# Reading a Helical Interface Built Around an Arginine

The most distinctive feature of this site is an arginine that draws in acidic side chains from three separate places on the binder. It belongs to a three-helix bundle dimerization domain-containing protein from Streptacidiphilus, and the binder is a 69-residue minibinder whose two helices lie against it.

The target sequence is: MPDESPHAAALDIPPDAPPEESPGEPPDEPPDESPDDGAVRDVTVRLETAYRDRCSPEQVSAAVSAAFEKFKDSRIRDFVPVLAERSARVALDGQARAGQRP

The starting binder is: SKKLRKIKKIIELIQSAIIALIIFTTDIYANAGKESYEDIIRDIRSFAKAAKRNIRKIRKIIKEIKAMP

That arginine is target Arg86. In the starting model it forms salt bridges with binder Asp27, Glu35 and Asp43, and binder Phe24 and Ile28 rest against it. Nearby, target Arg89 pairs with binder Asp43. Further along, target Ile76, Phe79, Val82 and Leu83 form a nonpolar strip facing binder helices 1 and 2, and target Asp78 pairs with binder Lys57. Every structure and every outcome here comes from a prediction model; none was measured at the bench.

## The loop at Arg86 and the start of helix 1

The first candidate carries Lys6Met + Glu35Ala + Glu64Ala, and is predicted to be harmless: it stays level with the starting design, which remains the reference. Binder residues 6 and 64 have no steady target contact before or after. Glu35, in the loop between the helices, loses its salt bridge to target Arg86 when it becomes alanine. The pose also shifts: binder Lys57 gains a closer contact with target Asp78, while binder Asp43 gives up its salt bridge to target Arg89. A likely reason for the small effect is that Asp27 and Asp43 still offer Arg86 negative charge.

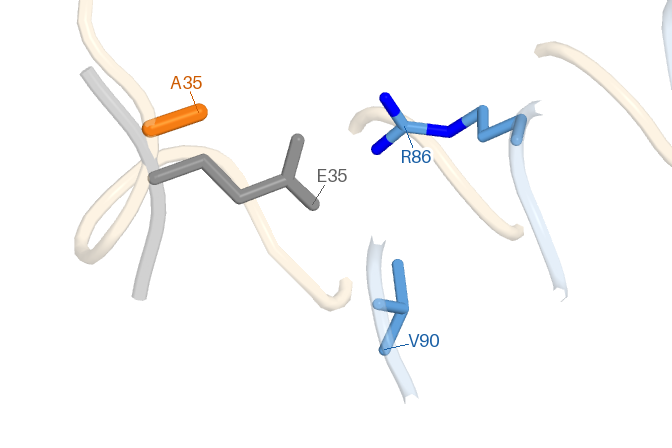
Close-up of Glu35Ala, with the old side chain in gray, the new one in orange, and target residues Arg86 and Val90 in blue. These views use one predicted model apiece and draw its polar contacts as dashes; the text counts only contacts that most of the models share.

The next candidate makes one substitution in the reference, Lys6Ala, and its modelled interface neither improves nor deteriorates. The reference is unchanged. Position 6, near the start of helix 1, touches nothing on the target as lysine or as alanine. The one recorded difference lies elsewhere, where binder Ile28 loses its contact with target Arg86. The result suggests that position 6 sits outside the working interface.

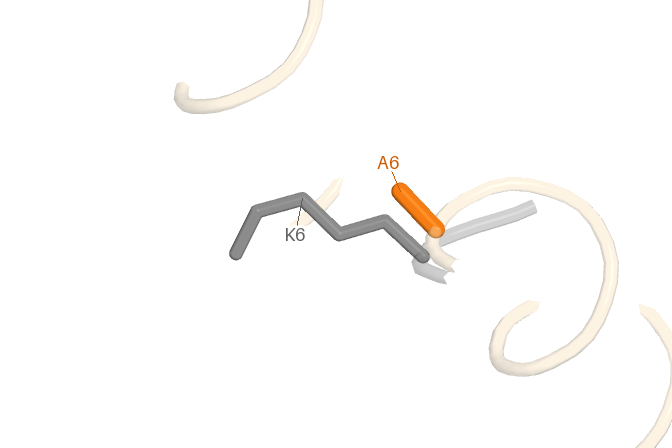
Close-up of Lys6Ala, with the old binder laid onto the new pose and no target residue close enough to be drawn.

Leu13Val + Ala17Tyr + Glu35Asp is then tried on the same reference. The trio is predicted to be tolerated, with no real change, and is not carried forward. Binder residue 13 has no steady target contact in either form. Tyr17 still meets target Phe79, as Ala17 did, and Asp35 keeps the salt bridge to target Arg86. Aspartate is shorter than glutamate but has the same charge, which probably explains why that pairing survives.

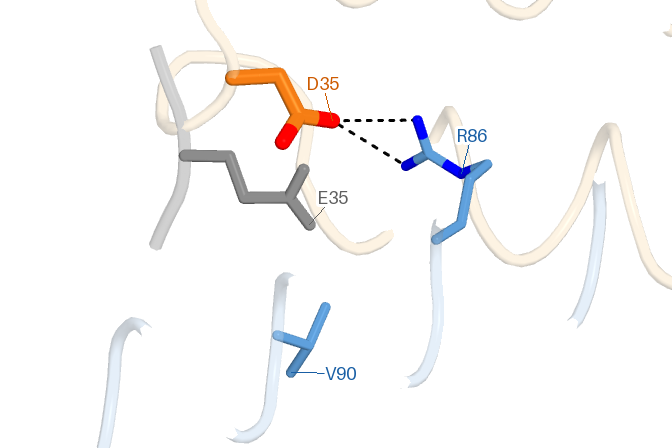
Close-up of Glu35Asp, with target residues Arg86 and Val90.

## Helix 1 along the nonpolar strip

The candidate with Lys9Asp + Ser16Leu + Phe24Asn comes out far behind the reference in the prediction, so the starting design stays in place. In that design, Lys9 makes no steady target contact, Ser16 lies against target Ile76, and Phe24 covers target Leu83 and Arg86. The model cannot place this variant reliably, so its new contacts cannot be read. Putting polar asparagine where phenylalanine met Leu83 is a plausible weakness, but the three substitutions were not separated.

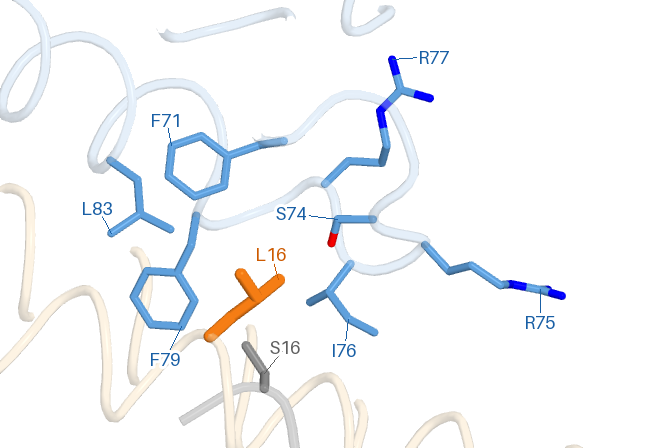
Close-up of Ser16Leu, with target residues Phe71, Ser74, Arg75, Ile76, Arg77, Phe79 and Leu83.

Leu13Ile + Arg42Asn + Asp43Met, again made in the starting design, is predicted to impair binding, and the reference holds. In helix 2 of the reference, Asp43 forms salt bridges with target Arg86 and Arg89, while Arg42 sits near Arg89 with the same positive charge. Methionine cannot replace the negative charge of Asp43, and that loss may outweigh any relief from removing Arg42. The variant's pose is uncertain, however, and Leu13Ile could also contribute.

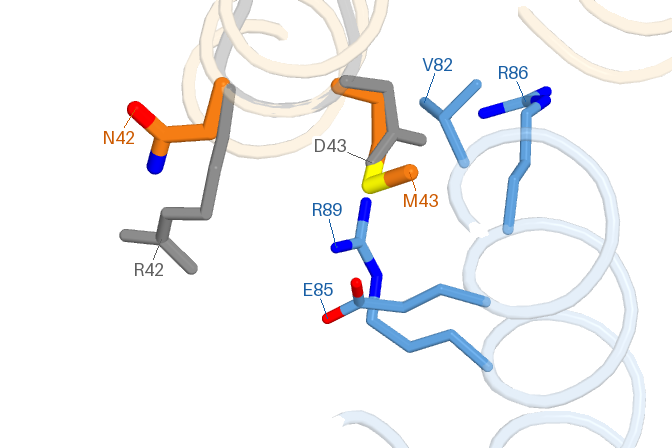
Close-up of Arg42Asn and Asp43Met, with the variant laid onto the earlier design's pose and target residues Val82, Glu85, Arg86 and Arg89.

Ser16Glu + Ile23Val + Glu64Ala leaves the modelled interface level with the starting design, which is kept. Glu16 still touches target Ile76 and now also reaches target Arg75, whose opposite charge may make glutamate acceptable there. Val23 maintains the nonpolar contact that Ile23 made with target Leu83. Residue 64 remains clear of the target, and binder Ile28 loses its contact with Arg86.

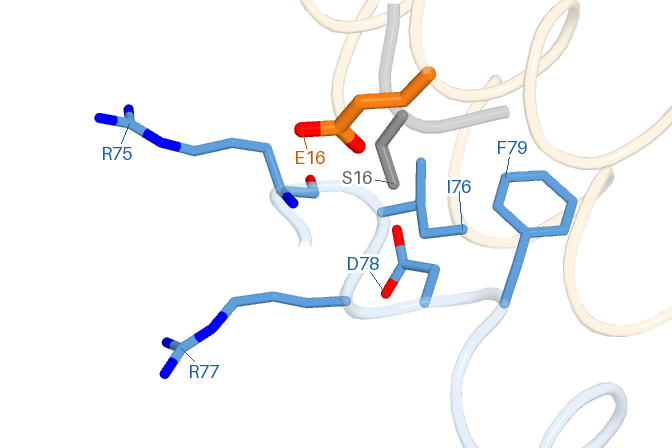
Close-up of Ser16Glu, with target residues Arg75, Ile76, Arg77, Asp78 and Phe79.

A single substitution follows, Ile19Phe. It is predicted to be harmless but no better, and the reference does not move. In the middle of helix 1, isoleucine and phenylalanine both rest against target Ile76. Because both side chains are nonpolar, the character of the contact is preserved, and the larger ring brings no recorded new partner.

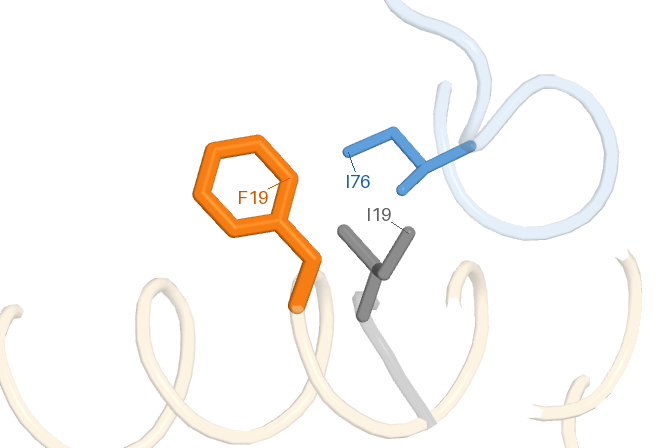
Close-up of Ile19Phe, with target residue Ile76.

Asn31Glu, near the end of helix 1, is likewise predicted to be tolerated without any gain over the starting design, still the reference. Asn31 only grazes target Arg86 and Val90. Glu31 makes a firmer contact with Val90, but no salt bridge to Arg86 appears. A charged group gains little from a nonpolar valine, which may be why the added contact brings no benefit.

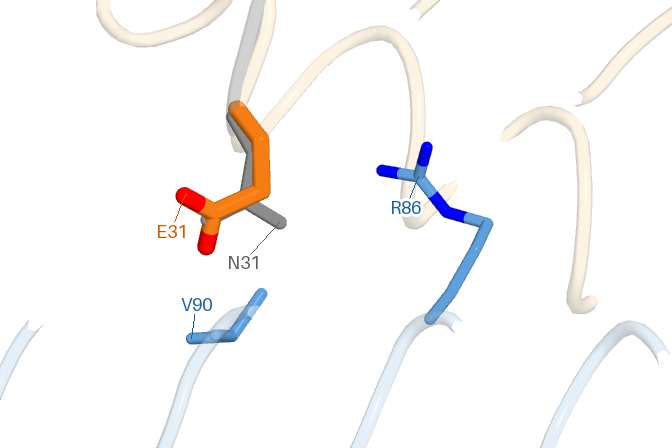
Close-up of Asn31Glu, with the old binder laid onto the new pose and target residues Arg86 and Val90.

## The Leu83 and Phe79 contacts

Lys2Arg + Phe24Leu + Asn54Val is predicted to be advantageous, a plain improvement on the starting design, and this candidate becomes the new reference. Residue 2 touches nothing on the target in either form. Leu24 makes only light contact with target Leu83 and Arg86, less than Phe24 did. In helix 2, Val54 meets target Asp78 as well as Phe79, where Asn54 met Phe79 alone. Binder Leu13 gains a contact with target Ile76, while Ile19 and Ala20 lose theirs. Nonpolar valine plausibly suits Phe79 better than asparagine, though the trial does not show which substitution matters.

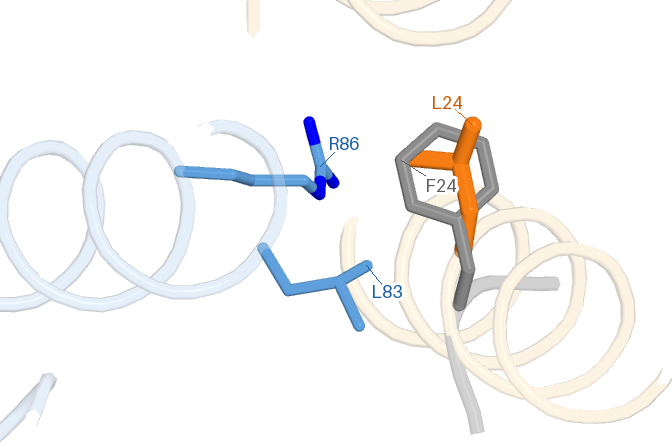
Close-up of Phe24Leu, with target residues Leu83 and Arg86.

Built on this new reference, Glu12Asn + Ser46Ala + Val54Ser comes out behind in the prediction, so the reference stays. Glu12 had a salt bridge to target Arg75 and a contact with Ile76; Asn12 keeps only a faint touch on Arg75. Ala46 still meets target Val82. Ser54 exchanges Val54's contacts with Asp78 and Phe79 for a hydrogen bond to Asp78. Elsewhere, Ser16 gains a hydrogen bond to the backbone of Arg75 and Ile19 regains Ile76, while Leu13 loses it. The missing charge at 12 and the missing nonpolar contact at 54 are both reasonable suspects.

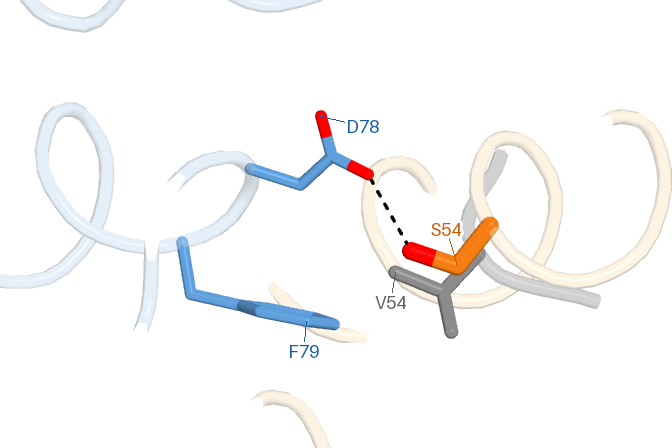
Close-up of Val54Ser, with target residues Asp78 and Phe79.

## Arg86, Ile76 and Val82 revisited

Asp27Tyr, alone on the same reference, is predicted to be harmless, and nothing is carried forward. Asp27 gives target Arg86 a salt bridge and a hydrogen bond from its own backbone. Tyr27 instead lies against target Arg86, Ser87 and Val90. Binder Asp43 meanwhile loses its packing contact with Arg86 and its salt bridge to Arg89. The broad tyrosine contact may compensate for the lost charge, leaving the balance even.

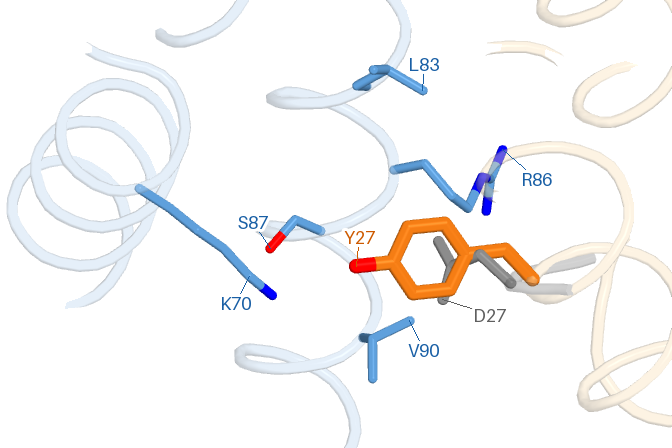
Close-up of Asp27Tyr, with the old binder laid onto the new pose and target residues Lys70, Leu83, Arg86, Ser87 and Val90.

With Leu13Met + Leu24Phe + Glu35Gln, the modelled interface deteriorates, and the reference is retained. Met13 still touches target Ile76. Phe24 restores the fuller contact with target Leu83 and Arg86 seen in the starting design. Gln35, being uncharged, replaces the salt bridge to Arg86 with a hydrogen bond. That weaker pairing may contribute, but the contacts do not settle which substitution is responsible.

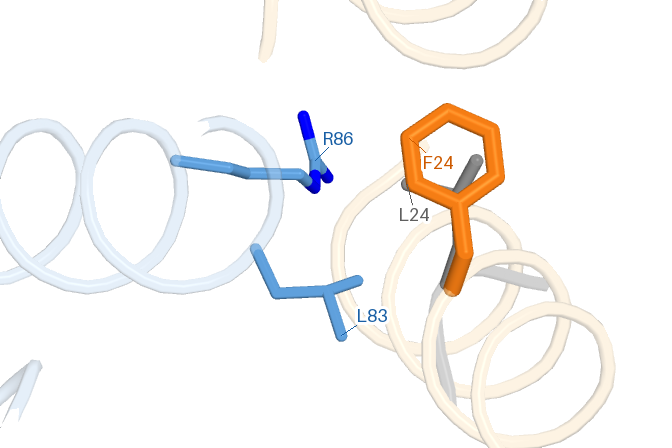
Close-up of Leu24Phe, with the old binder laid onto the new pose and target residues Leu83 and Arg86.

Ser46Ala now appears by itself, and it is predicted to improve binding, by a plain margin. It joins the reference. Position 46, on helix 2, faces target Val82, and both serine and alanine keep that contact. Alanine lacks the polar hydroxyl, which probably makes it a better neighbor for a nonpolar valine. The same substitution appeared earlier in a losing trio, so the trouble there more likely came from position 12, position 54 or both.

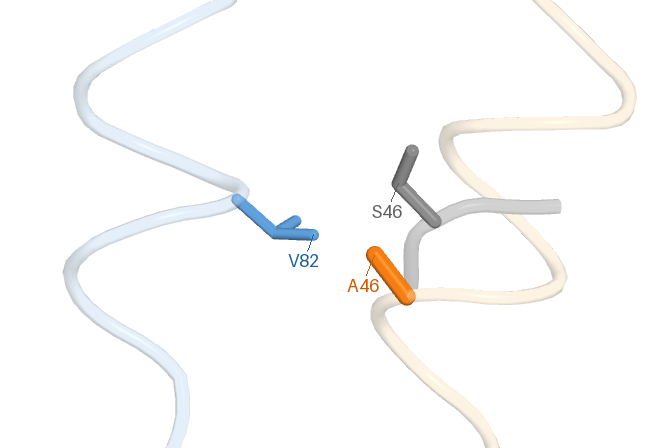
Close-up of Ser46Ala, with target residue Val82.

Leu13Ile, a lone substitution in the updated reference, is predicted to be damaging, and the reference stands. Isoleucine still touches target Ile76, as leucine did, but the pose shifts and Ala46 loses its contact with Val82. The two side chains are equally nonpolar and contain the same number of atoms, so a difference in shape is the likeliest cause; the contacts alone do not prove it.

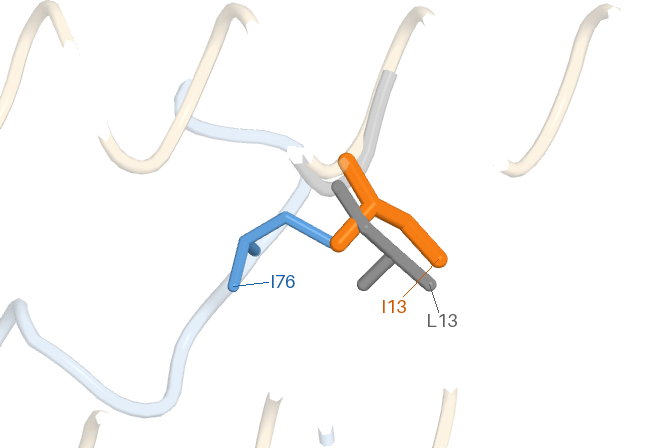
Close-up of Leu13Ile, with the old binder laid onto the new pose and target residue Ile76.

## Between Arg86 and Asp78

Asp27Ser gives a candidate that comes out far ahead of the reference in the prediction, and it becomes the new reference. The salt bridge from Asp27 to target Arg86 disappears. Ser27 rests against Arg86 and hydrogen-bonds to it through both its side chain and its backbone. Binder Asn31 gains a contact with target Val90, and binder Arg53 gains a hydrogen bond to the backbone of target Asp78. Two like-charge approaches also vanish, one between binder Arg42 and target Arg46, the other between binder Asp43 and target Glu85. Perhaps a small polar group is enough at 27 because Glu35 and Asp43 already supply charge.

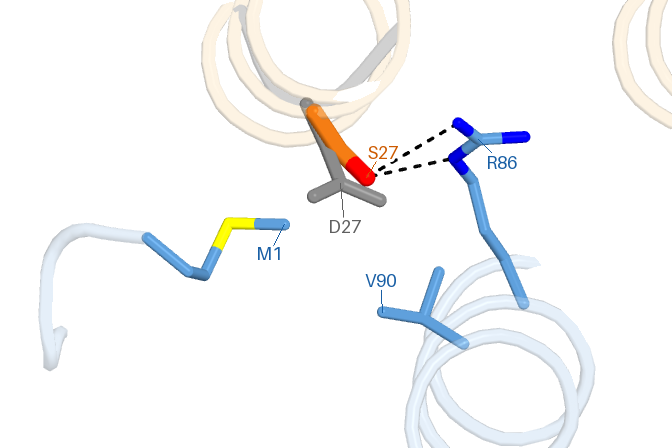
Close-up of Asp27Ser, with the old binder laid onto the new pose and target residues Met1, Arg86 and Val90.

Ser27Gly + Ala46Pro + Arg53Gln, built on that reference, is predicted to impair binding severely, and it is set aside. Gly27 keeps only the backbone hydrogen bond to target Arg86. Pro46 barely reaches target Val82, and Gln53 loses both the salt bridge to target Asp78 and the hydrogen bond to its backbone. Binder Asn31, Asp39 and Asp43 lose contacts with Val90, Arg89 and Arg86 respectively, while Arg42 gains one with Arg89. Proline commonly disrupts helices, so it may account for much of the damage, but the trio cannot be divided.

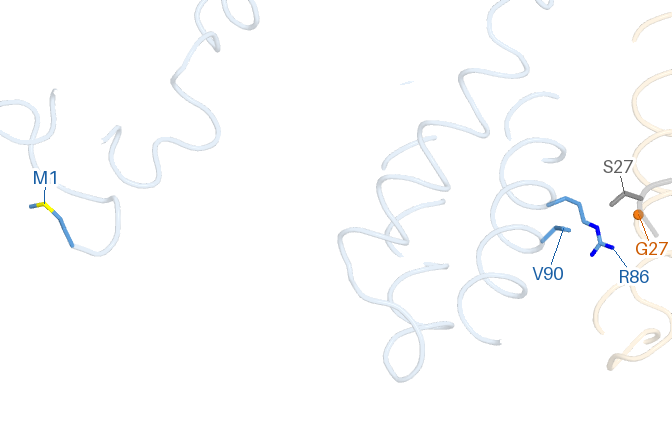
Close-up of Ser27Gly, with target residues Met1, Arg86 and Val90.

## What this target wants from a binder

The overall best is the Asp27Ser candidate, which differs from the starting design by Lys2Arg, Phe24Leu, Asp27Ser, Ser46Ala and Asn54Val, and is predicted to be far better than it.

The final binder is: SRKLRKIKKIIELIQSAIIALIILTTSIYANAGKESYEDIIRDIRAFAKAAKRVIRKIRKIIKEIKAMP

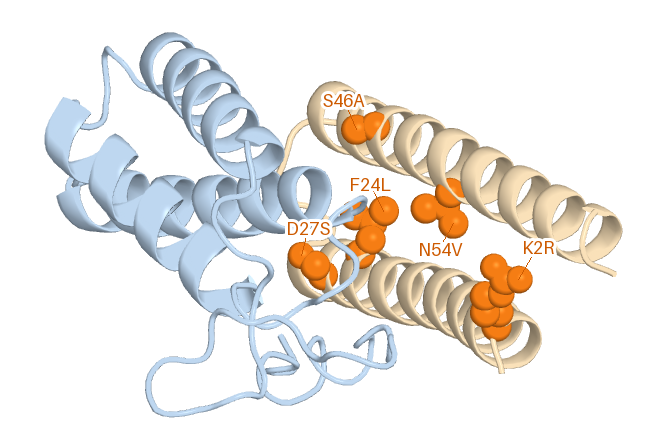
The whole final complex, with the target in pale blue, the binder in pale orange, and the side chains that differ from the start shown as orange spheres.

At target Arg86, the predictions favor a small polar serine at binder position 27, with acidic Glu35 and Asp43 nearby. Asp43 also serves Arg89, and its one replacement, by methionine, came within a losing group. Glu35 looks less critical, since alanine there was harmless in company.

Along the nonpolar strip, the predictions favor leucine at 13, facing Ile76, and alanine at 46, facing Val82; both preferences rest on single substitutions. Valine at 54, against Phe79, and leucine at 24, near Leu83, are supported only by groups. Positions 19 and 23 seem to need a nonpolar side chain, without much fuss over which one.

At the charged edge, Glu12 toward Arg75, and Arg53 and Lys57 toward Asp78, are worth keeping, although Lys57 was never varied and the other two changed only in groups. The predictions advise against proline at 46 and polar replacements at 24 or 54, with the caution that each was tested alongside other substitutions. They also warn against judging by contact alone: a fuller contact at 24 accompanied a worse result, and a lost salt bridge at 27 a much better one.